The target is a TIGR03792 family protein from Actinomycetota.

Target sequence: MVIEFLTFEVDPAERDEWLAEEERHWSRYLESRPGFAGKEMWVDDDDPGRVHAIIRWESQQAWDDVPRADVAAVDEAMGEWCREAAMRAFRVIRDC

Starting antibody Fv, numbered sequentially along each chain: VH: QITLKESGPTLVKPTQTLTLTCTVSGFSLTEHNIHWIRQPPGKALEWLGVIFYKGKTYYNAAFMSRLTITKDNSKNQVVLTMNNMDPVDTATYYCARLFDPVEGEDYWGQGTLVTVSS VL: DIQMTQSPSSLSASVGDRVTITCKASQDVKRSVAWYQQKPGKAPKLLIYDASNRNTGVPDRFSGSGYGTDFTFTISSLQPEDIATYFCQQHYDRAYTFGQGTKLEIK

Predicted starting complex, target first:
Amino acid sequence: MVIEFLTFEVDPAERDEWLAEEERHWSRYLESRPGFAGKEMWVDDDDPGRVHAIIRWESQQAWDDVPRADVAAVDEAMGEWCREAAMRAFRVIRDC
Amino acid sequence: QITLKESGPTLVKPTQTLTLTCTVSGFSLTEHNIHWIRQPPGKALEWLGVIFYKGKTYYNAAFMSRLTITKDNSKNQVVLTMNNMDPVDTATYYCARLFDPVEGEDYWGQGTLVTVSS
Amino acid sequence: DIQMTQSPSSLSASVGDRVTITCKASQDVKRSVAWYQQKPGKAPKLLIYDASNRNTGVPDRFSGSGYGTDFTFTISSLQPEDIATYFCQQHYDRAYTFGQGTKLEIK
């Protein structure tokens, strides 16, 4: 299990609309991918403009296999709602 | 009944501009990307470019200086324009809705042969 | 651009034979390789995507394998209707590069 951990800084006034667009485009795409194992969206109530996406991959290979062309196409579908993310990767070493 | 059909001239003289129209049916251009691919006689397929359903275009670098793809969503038409045609551009030209991992299937037009000769 | 080198360029086989076609990418494309069938005078038809996934309605005798740069397409038992030209294509980046094709004929 590998975690793709994304951090977005979004305008709090736009956050709910951005979340709806992100679900419509990114979540729909990711559900089609082999080895996609789930996704959570986290918000901190003390920092309403910061949103995290936690994407679970069955393996590093499943994540690496996502074509660059597909990423570009989903970003295009997001259009003006596309936001930059900081990314961290984690390997799950314990799962209870 | 998803269909795509290429139409336009079958003969073009060197240096002229080629204009081909892809007319689609059974789906909306506001929801699907359209690709242009060509195939010189007896040779490999060449990807030319794509227009995304929101309107952005991306072109094969080898052709981008003379290639334009536009569309009219209400007319169900995608238009390929290729400037400065040369005999080496003789090919069958296809428009296609390529596979989409969410929706699964590809759809191609029947193709149109365009001959470039003096 | 990512180049796709396909071999052989042509192949003759008998009905019932196992047929193998290979494709080599110039760069790592992960599993993002598709295989197309093109019959004379017709547009290509997608058979395999993501190296090994059969498209809807494609018979089980068609299969694909590979990862990274080396890819294989196999027809387990050749049928008369399988006479066609076969192409690989990378779909990892937006160049969508095709291989040169393999013309398959029946002996």
């Amino acid at each position: 299990m590998v975690i793709e951990f994304l951090t977005f800084e979004v305008d709090p006034a736009e956050r709910d609309e951005w979340l709806a667009e992100e679900e419509r485009h990114w979540s729909r795409y990711l559900e089609s991918r082999p080895g996609f194992a789930g996704k959570e969206m986290w918000v901190d109530d003390d920092d309403p403009g910061r949103v995290h996406a936690i994407i679970r991959w069955e393996s590093q290979q499943a994540w690496d296999d996502v074509p660059r062309a597909d990423v570009a196409a989903v970003d295009e579908a997001m259009g003006e709602w596309c936001r930059e993310a900081a990314m961290r990767a984690f390997r799950v070493i314990r799962d209870c | 009944q998803i269909t795509l059909k290429e139409s336009g001239p079958t003969l073009v003289k060197p240096t002229q501009t080629l204009t081909l129209t892809c007319t689609v049916s059974g789906f909306s251009l506001t929801e699907h990307n359209i690709h242009w691919i060509r195939q010189p006689p007896g040779k490999a397929l060449e990807w030319l470019g794509v227009i995304f359903y929101k309107g952005k275009t991306y072109y094969n670098a080898a052709f981008m200086s003379r290639l334009t793809i536009t569309k009219d969503n209400s007319k169900n038409q995608v238009v390929l324009t290729m400037n400065n045609m040369d005999p080496v551009d003789t090919a069958t030209y296809y428009c296609a809705r390529l596979f989409d991992p969410v929706e699964g299937e590809d759809y191609w037009g029947q193709g149109t042969l365009v001959t470039v000769s003096s | 651009d990512i180049q796709m080198t396909q071999s052989p360029s042509s192949l003759s086989a008998s009905v019932g034979d196992r047929v193998t076609i290979t494709c080599k990418a110039s760069q790592d494309v992960k599993r993002s390789v598709a295989w197309y069938q093109q019959k004379p005078g017709k547009a290509p038809k997608l058979l395999i995507y993501d190296a090994s996934n059969r498209n809807t309605g494609v018979p089980d005798r068609f299969s694909g394998s590979g990862y990274g740069t080396d890819f294989t397409f196999t027809i387990s038992s050749l049928q008369p209707e399988d006479i066609a030209t076969y192409f690989c294509q990378q779909h990892y980046d937006r160049a969508y590069t095709f291989g040169q094709g393999t013309k398959l004929e029946i002996k």

All structures and binding outcomes described here are computed predictions, and none comes from an assay.

The first trial, VL Ser32Met, is predicted to be strongly affinity-reducing. In the starting design, this CDR-L1 serine only grazes target Asp65 and Pro67, and with methionine the complex cannot be modelled with confidence. The site may leave little room for a longer side chain. The starting design remains the incumbent.

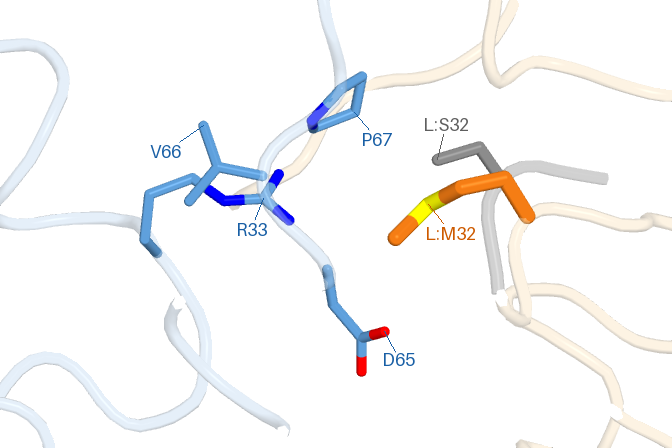
VL Ser32Met is shown with the old side chain in gray, the new one in orange, and target Arg33, Asp65, Val66 and Pro67 in blue. In every panel, a dashed line is a polar contact in that particular model; some don't hold up in repeat predictions, and the text doesn't count them.

Within CDR-L3, VL Tyr92Asn + Tyr96Leu greatly decreases predicted affinity. In the incumbent, VL Tyr92 lies against target Pro67 and Arg68 and forms main-chain hydrogen bonds with Arg68 and Ala69, while VL Tyr96 rests on target Ala69. The variant has no reliable pose. Lost aromatic packing is a plausible cause, although this trial cannot apportion it between the edits.

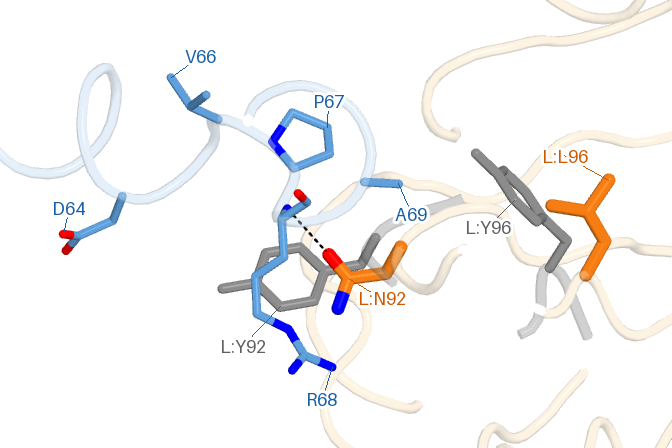
VL Tyr92Asn + Tyr96Leu is shown with target Asp64 and Val66 through Ala69.

If we introduce VL Tyr92Asp alone, we can expect looser binding. Aspartate replaces the broad ring beside target Pro67 and Arg68 with a short, charged group, and the binder's placement becomes uncertain. Any attraction to the arginine apparently fails to repay the lost packing.

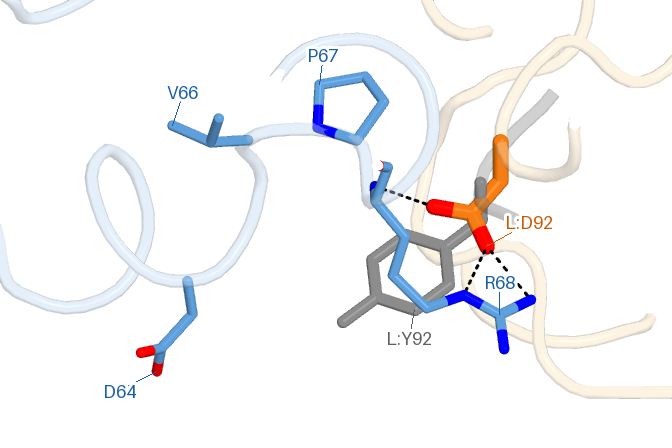
VL Tyr92Asp is shown with target Asp64, Val66, Pro67 and Arg68.

The modelled interface for VL His91Gln is worse than the incumbent's. This CDR-L3 histidine makes only glancing contact with target Pro67 and Ala69, yet glutamine leaves no dependable pose. Such light contacts do not explain the loss, though the ring may help to shape its own loop.

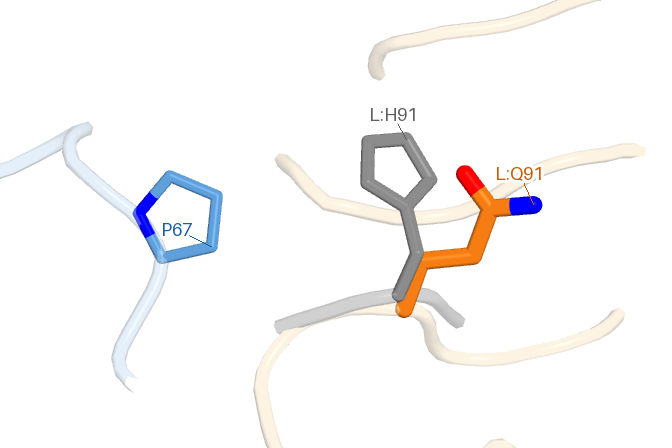
VL His91Gln is shown beside target Pro67.

VH Phe52Arg is predicted to be affinity-reducing. The CDR-H2 phenylalanine lies against target Glu76, so a positive charge might seem a natural replacement, but the arginine variant cannot be placed confidently. The position seems to value a flat, rigid surface above a complementary charge.

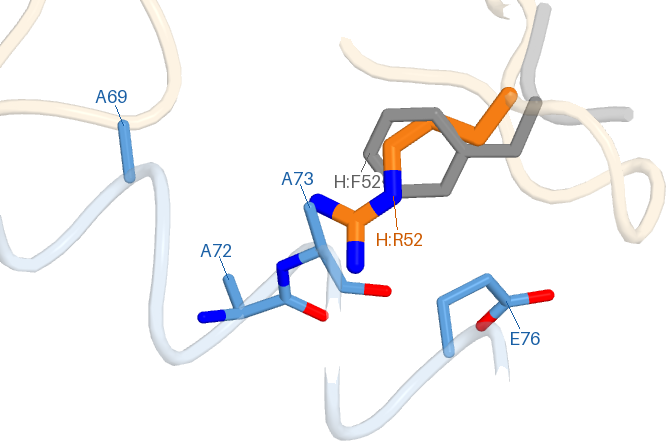
VH Phe52Arg, laid onto the incumbent's pose, is shown with target Ala69, Ala72, Ala73 and Glu76.

Within CDR-L1, VL Ser32Thr sharply decreases computed affinity. Threonine keeps the hydroxyl of the serine near target Asp65 and Pro67 and adds only a methyl group, yet no trustworthy pose emerges. Branching so close to the backbone may crowd the site or disturb the loop.

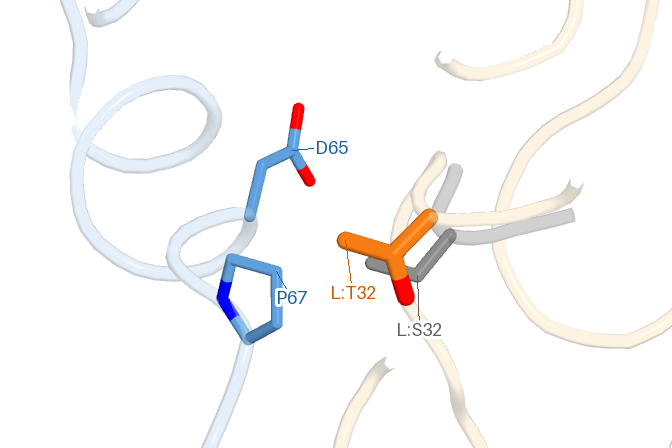
VL Ser32Thr, laid onto the incumbent's pose, is shown with target Asp65 and Pro67.

If we introduce VH Lys54Arg + VL Arg94Val, the prediction is much tighter binding. VH Lys54 touches target Ala77 and hydrogen-bonds to its backbone. Arginine keeps both contacts, extends them to target Glu76, and also bonds to that glutamate through its own main chain, as neighbouring VH Gly55 now does. In CDR-L3, VL Val94 retains the former arginine's contact with target Ala69 but gives up Ala72. The richer hydrogen bonding around target Glu76 is an attractive explanation, although neither edit is tested alone. Both are carried forward in the new incumbent.

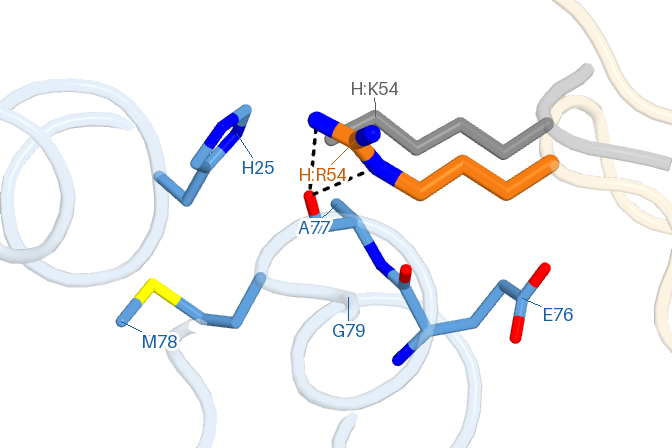
VH Lys54Arg is shown with target His25 and Glu76 through Gly79.

The computed interface for VL Tyr96Leu is about equal to the incumbent's. Leucine does not sustain the tyrosine's contact with target Ala69, and the bond from VH Gly55 to target Glu76 also lapses, so neither appears essential. This hints that VL Tyr92Asn is the costlier edit in the second trial, although the background differs. VL Tyr96 stays.

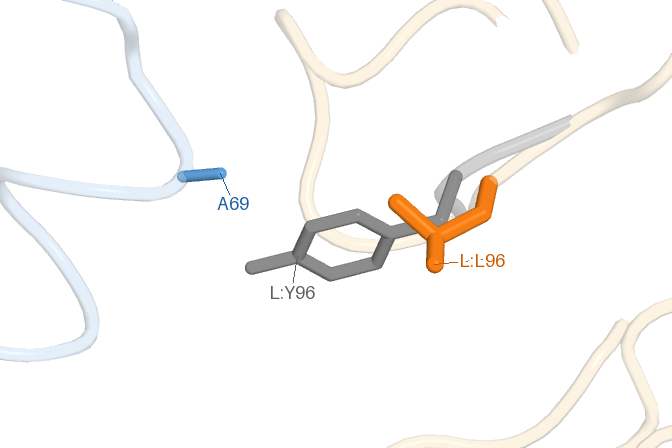
VL Tyr96Leu is shown beside target Ala69.

VH Phe52Tyr is predicted to be affinity-enhancing, and it joins the incumbent. Both rings lie against Ala73 and Glu76 on a target helix. Elsewhere, VH Gly55 and Lys56 lose main-chain bonds to target Glu76, and VL Arg31 loses its packing against target Asp65, so the contacts do not account for the gain. Tyrosine may preserve the useful ring while offering a more polar edge to polar surroundings.

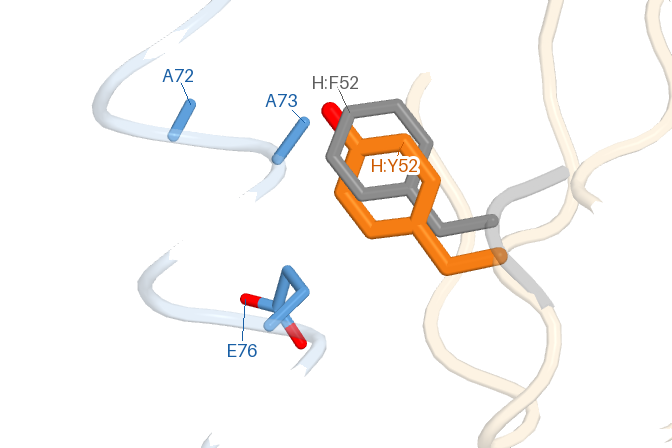
VH Phe52Tyr is shown with target Ala72, Ala73 and Glu76.

Within CDR-L1, VL Arg31Gly decreases predicted affinity. Arginine forms a salt bridge with target Asp65, whereas glycine makes no lasting contact. Losing the charge pair probably explains the result, and a more flexible backbone may add to the cost.

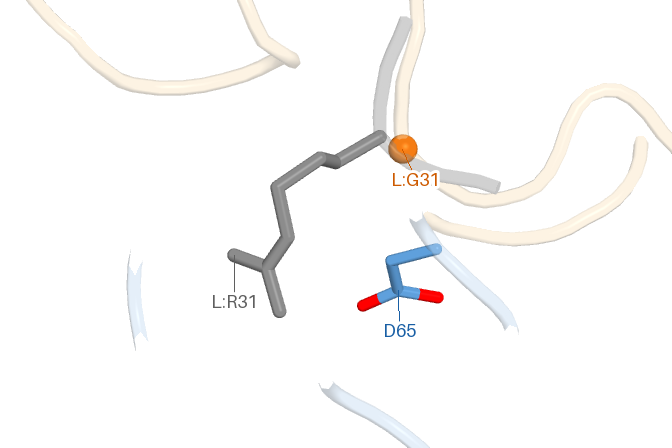
VL Arg31Gly is shown beside target Asp65.

If we introduce VL Ser32Leu, we can expect far looser binding. Serine's light touch on target Asp65 and Pro67 gives way to a complex with no well-defined arrangement. As with methionine, a larger nonpolar group seems poorly suited to the space beside the target's carboxylate.

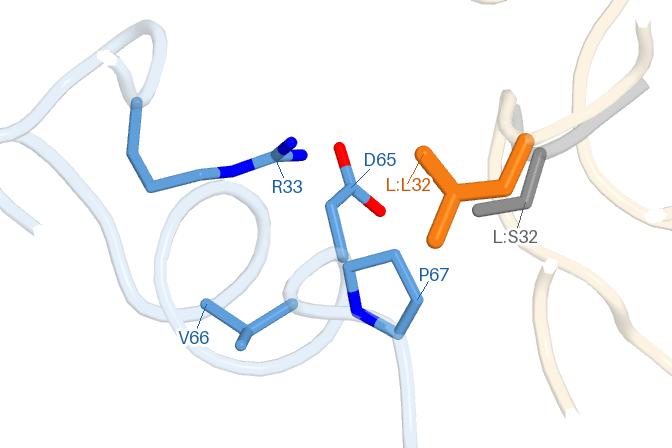
VL Ser32Leu, laid onto the incumbent's pose, is shown with target Arg33, Asp65, Val66 and Pro67.

The predicted interface for VL Asp93Asn is roughly level with the incumbent's. Acid and amide alike merely brush target Arg68 and Ala69, which suggests that this CDR-L3 charge contributes little. A salt bridge appears between VH Glu103 and target Arg28 without a clear net benefit, and the edit is not kept.

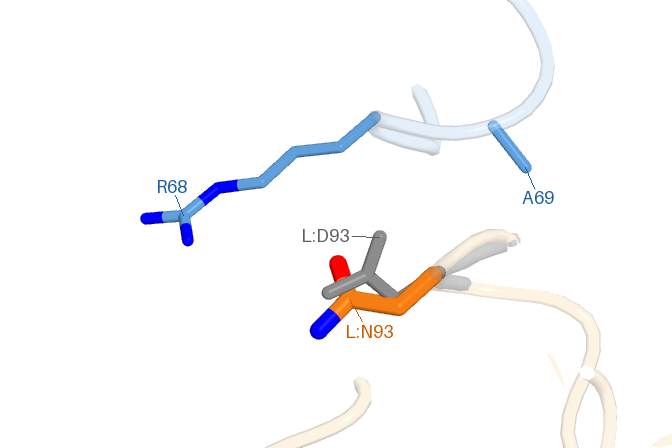
VL Asp93Asn is shown with target Arg68 and Ala69.

VL Ser32Thr, now made on the current incumbent, is computed to be affinity-reducing. This time the complex can be modelled: threonine presses on target Pro67, which serine only skims, and VL Arg31 regains packing against target Asp65. The penalty is smaller than before, but the added contact may still represent crowding.

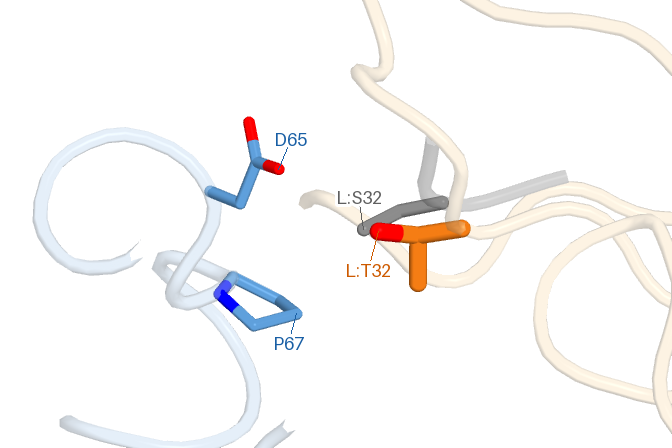
VL Ser32Thr is shown with target Asp65 and Pro67.

Within the binder, VH Arg54Ser + VL Tyr92Trp leaves predicted affinity about unchanged. In this incumbent, VH Arg54 forms a salt bridge with target Glu21, touches Ala77 and bonds to its backbone. Serine trades all of these for a hydrogen bond to target Glu76. VL Trp92 preserves the tyrosine's contacts and also reaches target Val66, while VL Arg31 regains packing on target Asp65. The edits may offset each other, or both may be neutral. Neither is carried forward.

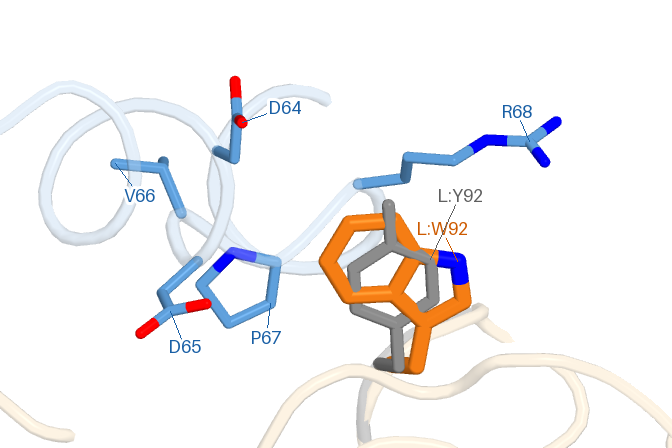
VL Tyr92Trp is shown with target Asp64 through Arg68.

If we introduce VH Tyr53Ile, the model gives tighter binding. Isoleucine keeps the tyrosine's contact with target Ala77, and its main chain now bonds to target Glu76, as do those of VH Gly55 and Lys56. In CDR-H3, VH Glu103 gains a salt bridge with target Arg28. Since an isoleucine side chain cannot form hydrogen bonds, it probably acts by letting the CDR-H2 backbone settle around the target's glutamate. This variant becomes the incumbent.

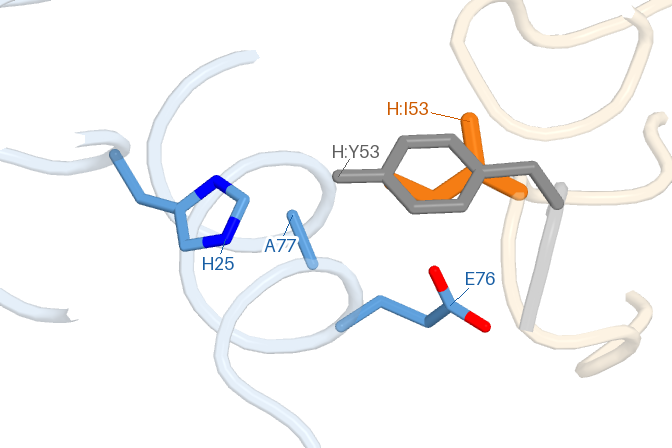
VH Tyr53Ile is shown with target His25, Glu76 and Ala77.

The modelled interface for VL Ser32Trp + Asp93Gln is worse than the incumbent's. Tryptophan lies against target Asp65 and Pro67, which serine hardly reaches, and bonds to the Asp65 backbone. Glutamine exchanges the aspartate's packing on target Arg68 for a hydrogen bond, and VL Tyr92 gains a bond to the same residue. Meanwhile, VL Arg31 loses packing on target Asp65, and framework VL Tyr67 switches from packing to hydrogen bonding with target Gln61. The bulky indole may displace its neighbours, but the two edits cannot be separated.

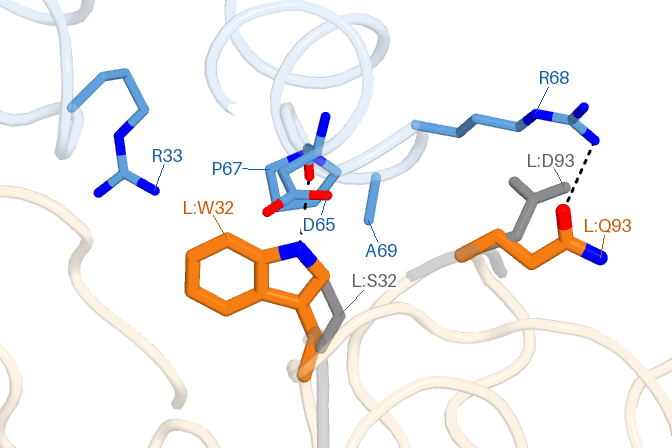
VL Ser32Trp + Asp93Gln is shown with target Arg33, Asp65, Pro67, Arg68 and Ala69.

VL Arg31Tyr + Tyr92Ala is predicted to be affinity-reducing. VL Tyr31 touches target Pro34 and Asp65 but cannot replace the arginine's salt bridge. VL Ala92 keeps the main-chain bonds to target Arg68 and Ala69 while losing the ring's packing on Pro67 and Arg68. New contacts nearby, including a salt bridge from VL Asp93 to target Arg68, evidently do not compensate. Earlier single edits at these positions suggest that both changes could contribute.

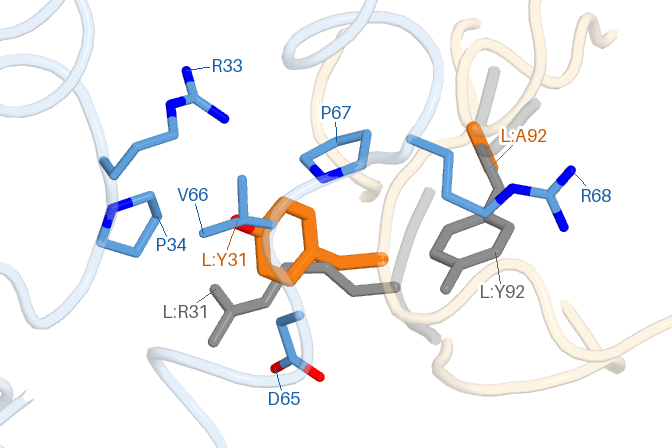
VL Arg31Tyr + Tyr92Ala is shown with target Arg33, Pro34 and Asp65 through Arg68.

Within the binder, VL Lys30Asn + Tyr92Asn decreases computed affinity. VL Lys30 rests against target Asp65, whereas asparagine bonds to the backbone of target Asp64. VL Asn92 retains the main-chain bonds but loses the packing on target Pro67 and Arg68. VL Asp93 again pairs with target Arg68, and VL Tyr67 gains a bond to target Gln61 while losing packing on Asp65. The result is consistent with a need for a ring at VL position 92, although the other edit may share the cost.

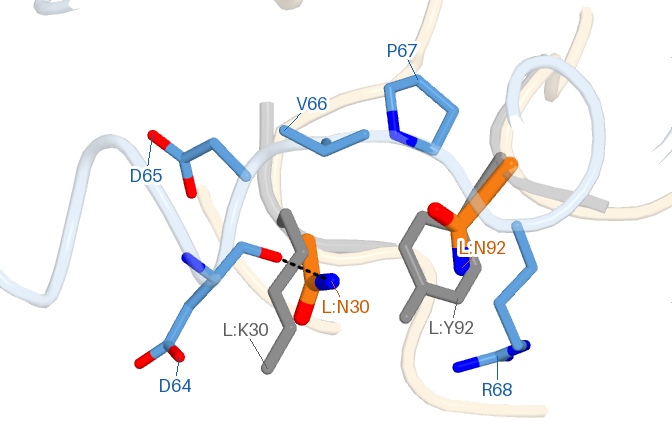
VL Lys30Asn + Tyr92Asn is shown with target Asp64 through Arg68.

The best design overall carries VH Phe52Tyr + Tyr53Ile + Lys54Arg together with VL Arg94Val. Its interface is modelled with confidence, and it is predicted to bind far better than the starting design.

Final sequence: VH: QITLKESGPTLVKPTQTLTLTCTVSGFSLTEHNIHWIRQPPGKALEWLGVIYIRGKTYYNAAFMSRLTITKDNSKNQVVLTMNNMDPVDTATYYCARLFDPVEGEDYWGQGTLVTVSS VL: DIQMTQSPSSLSASVGDRVTITCKASQDVKRSVAWYQQKPGKAPKLLIYDASNRNTGVPDRFSGSGYGTDFTFTISSLQPEDIATYFCQQHYDVAYTFGQGTKLEIK

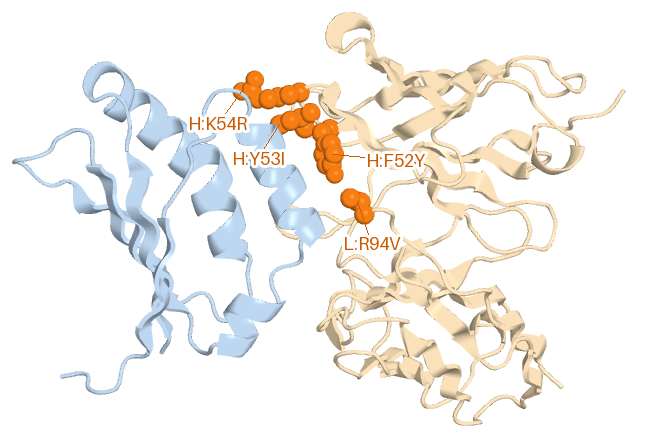
The whole final complex is shown with the target in pale blue, the binder in pale orange, and the side chains that differ from the start as orange spheres.

On the VH side, the predictions favor a CDR-H2 loop whose backbone, from positions 53 to 56, hydrogen-bonds to target Glu76. The preferred side chains are tyrosine at VH 52, where arginine does poorly, and isoleucine at VH 53 against target Ala77. Arginine at VH 54 is favored in combination with valine at VL 94, although serine is tolerated there alongside VL Trp92. In CDR-H3, VH Pro101, Val102 and Glu103 meet target Tyr29 and Arg28, but no trial tests their preferences.

On the VL side, the predictions favor arginine at position 31 to pair with target Asp65, and an aromatic ring at position 92 to cover target Pro67 and Arg68. VL Ser32 and His91 are best retained despite their faint contacts, whereas VL 93 accepts asparagine and VL 96 accepts leucine. The changes to avoid are enlarging VL Ser32, even by a methyl group, removing the charge at VL 31, and replacing the ring at VL 92 with a short side chain.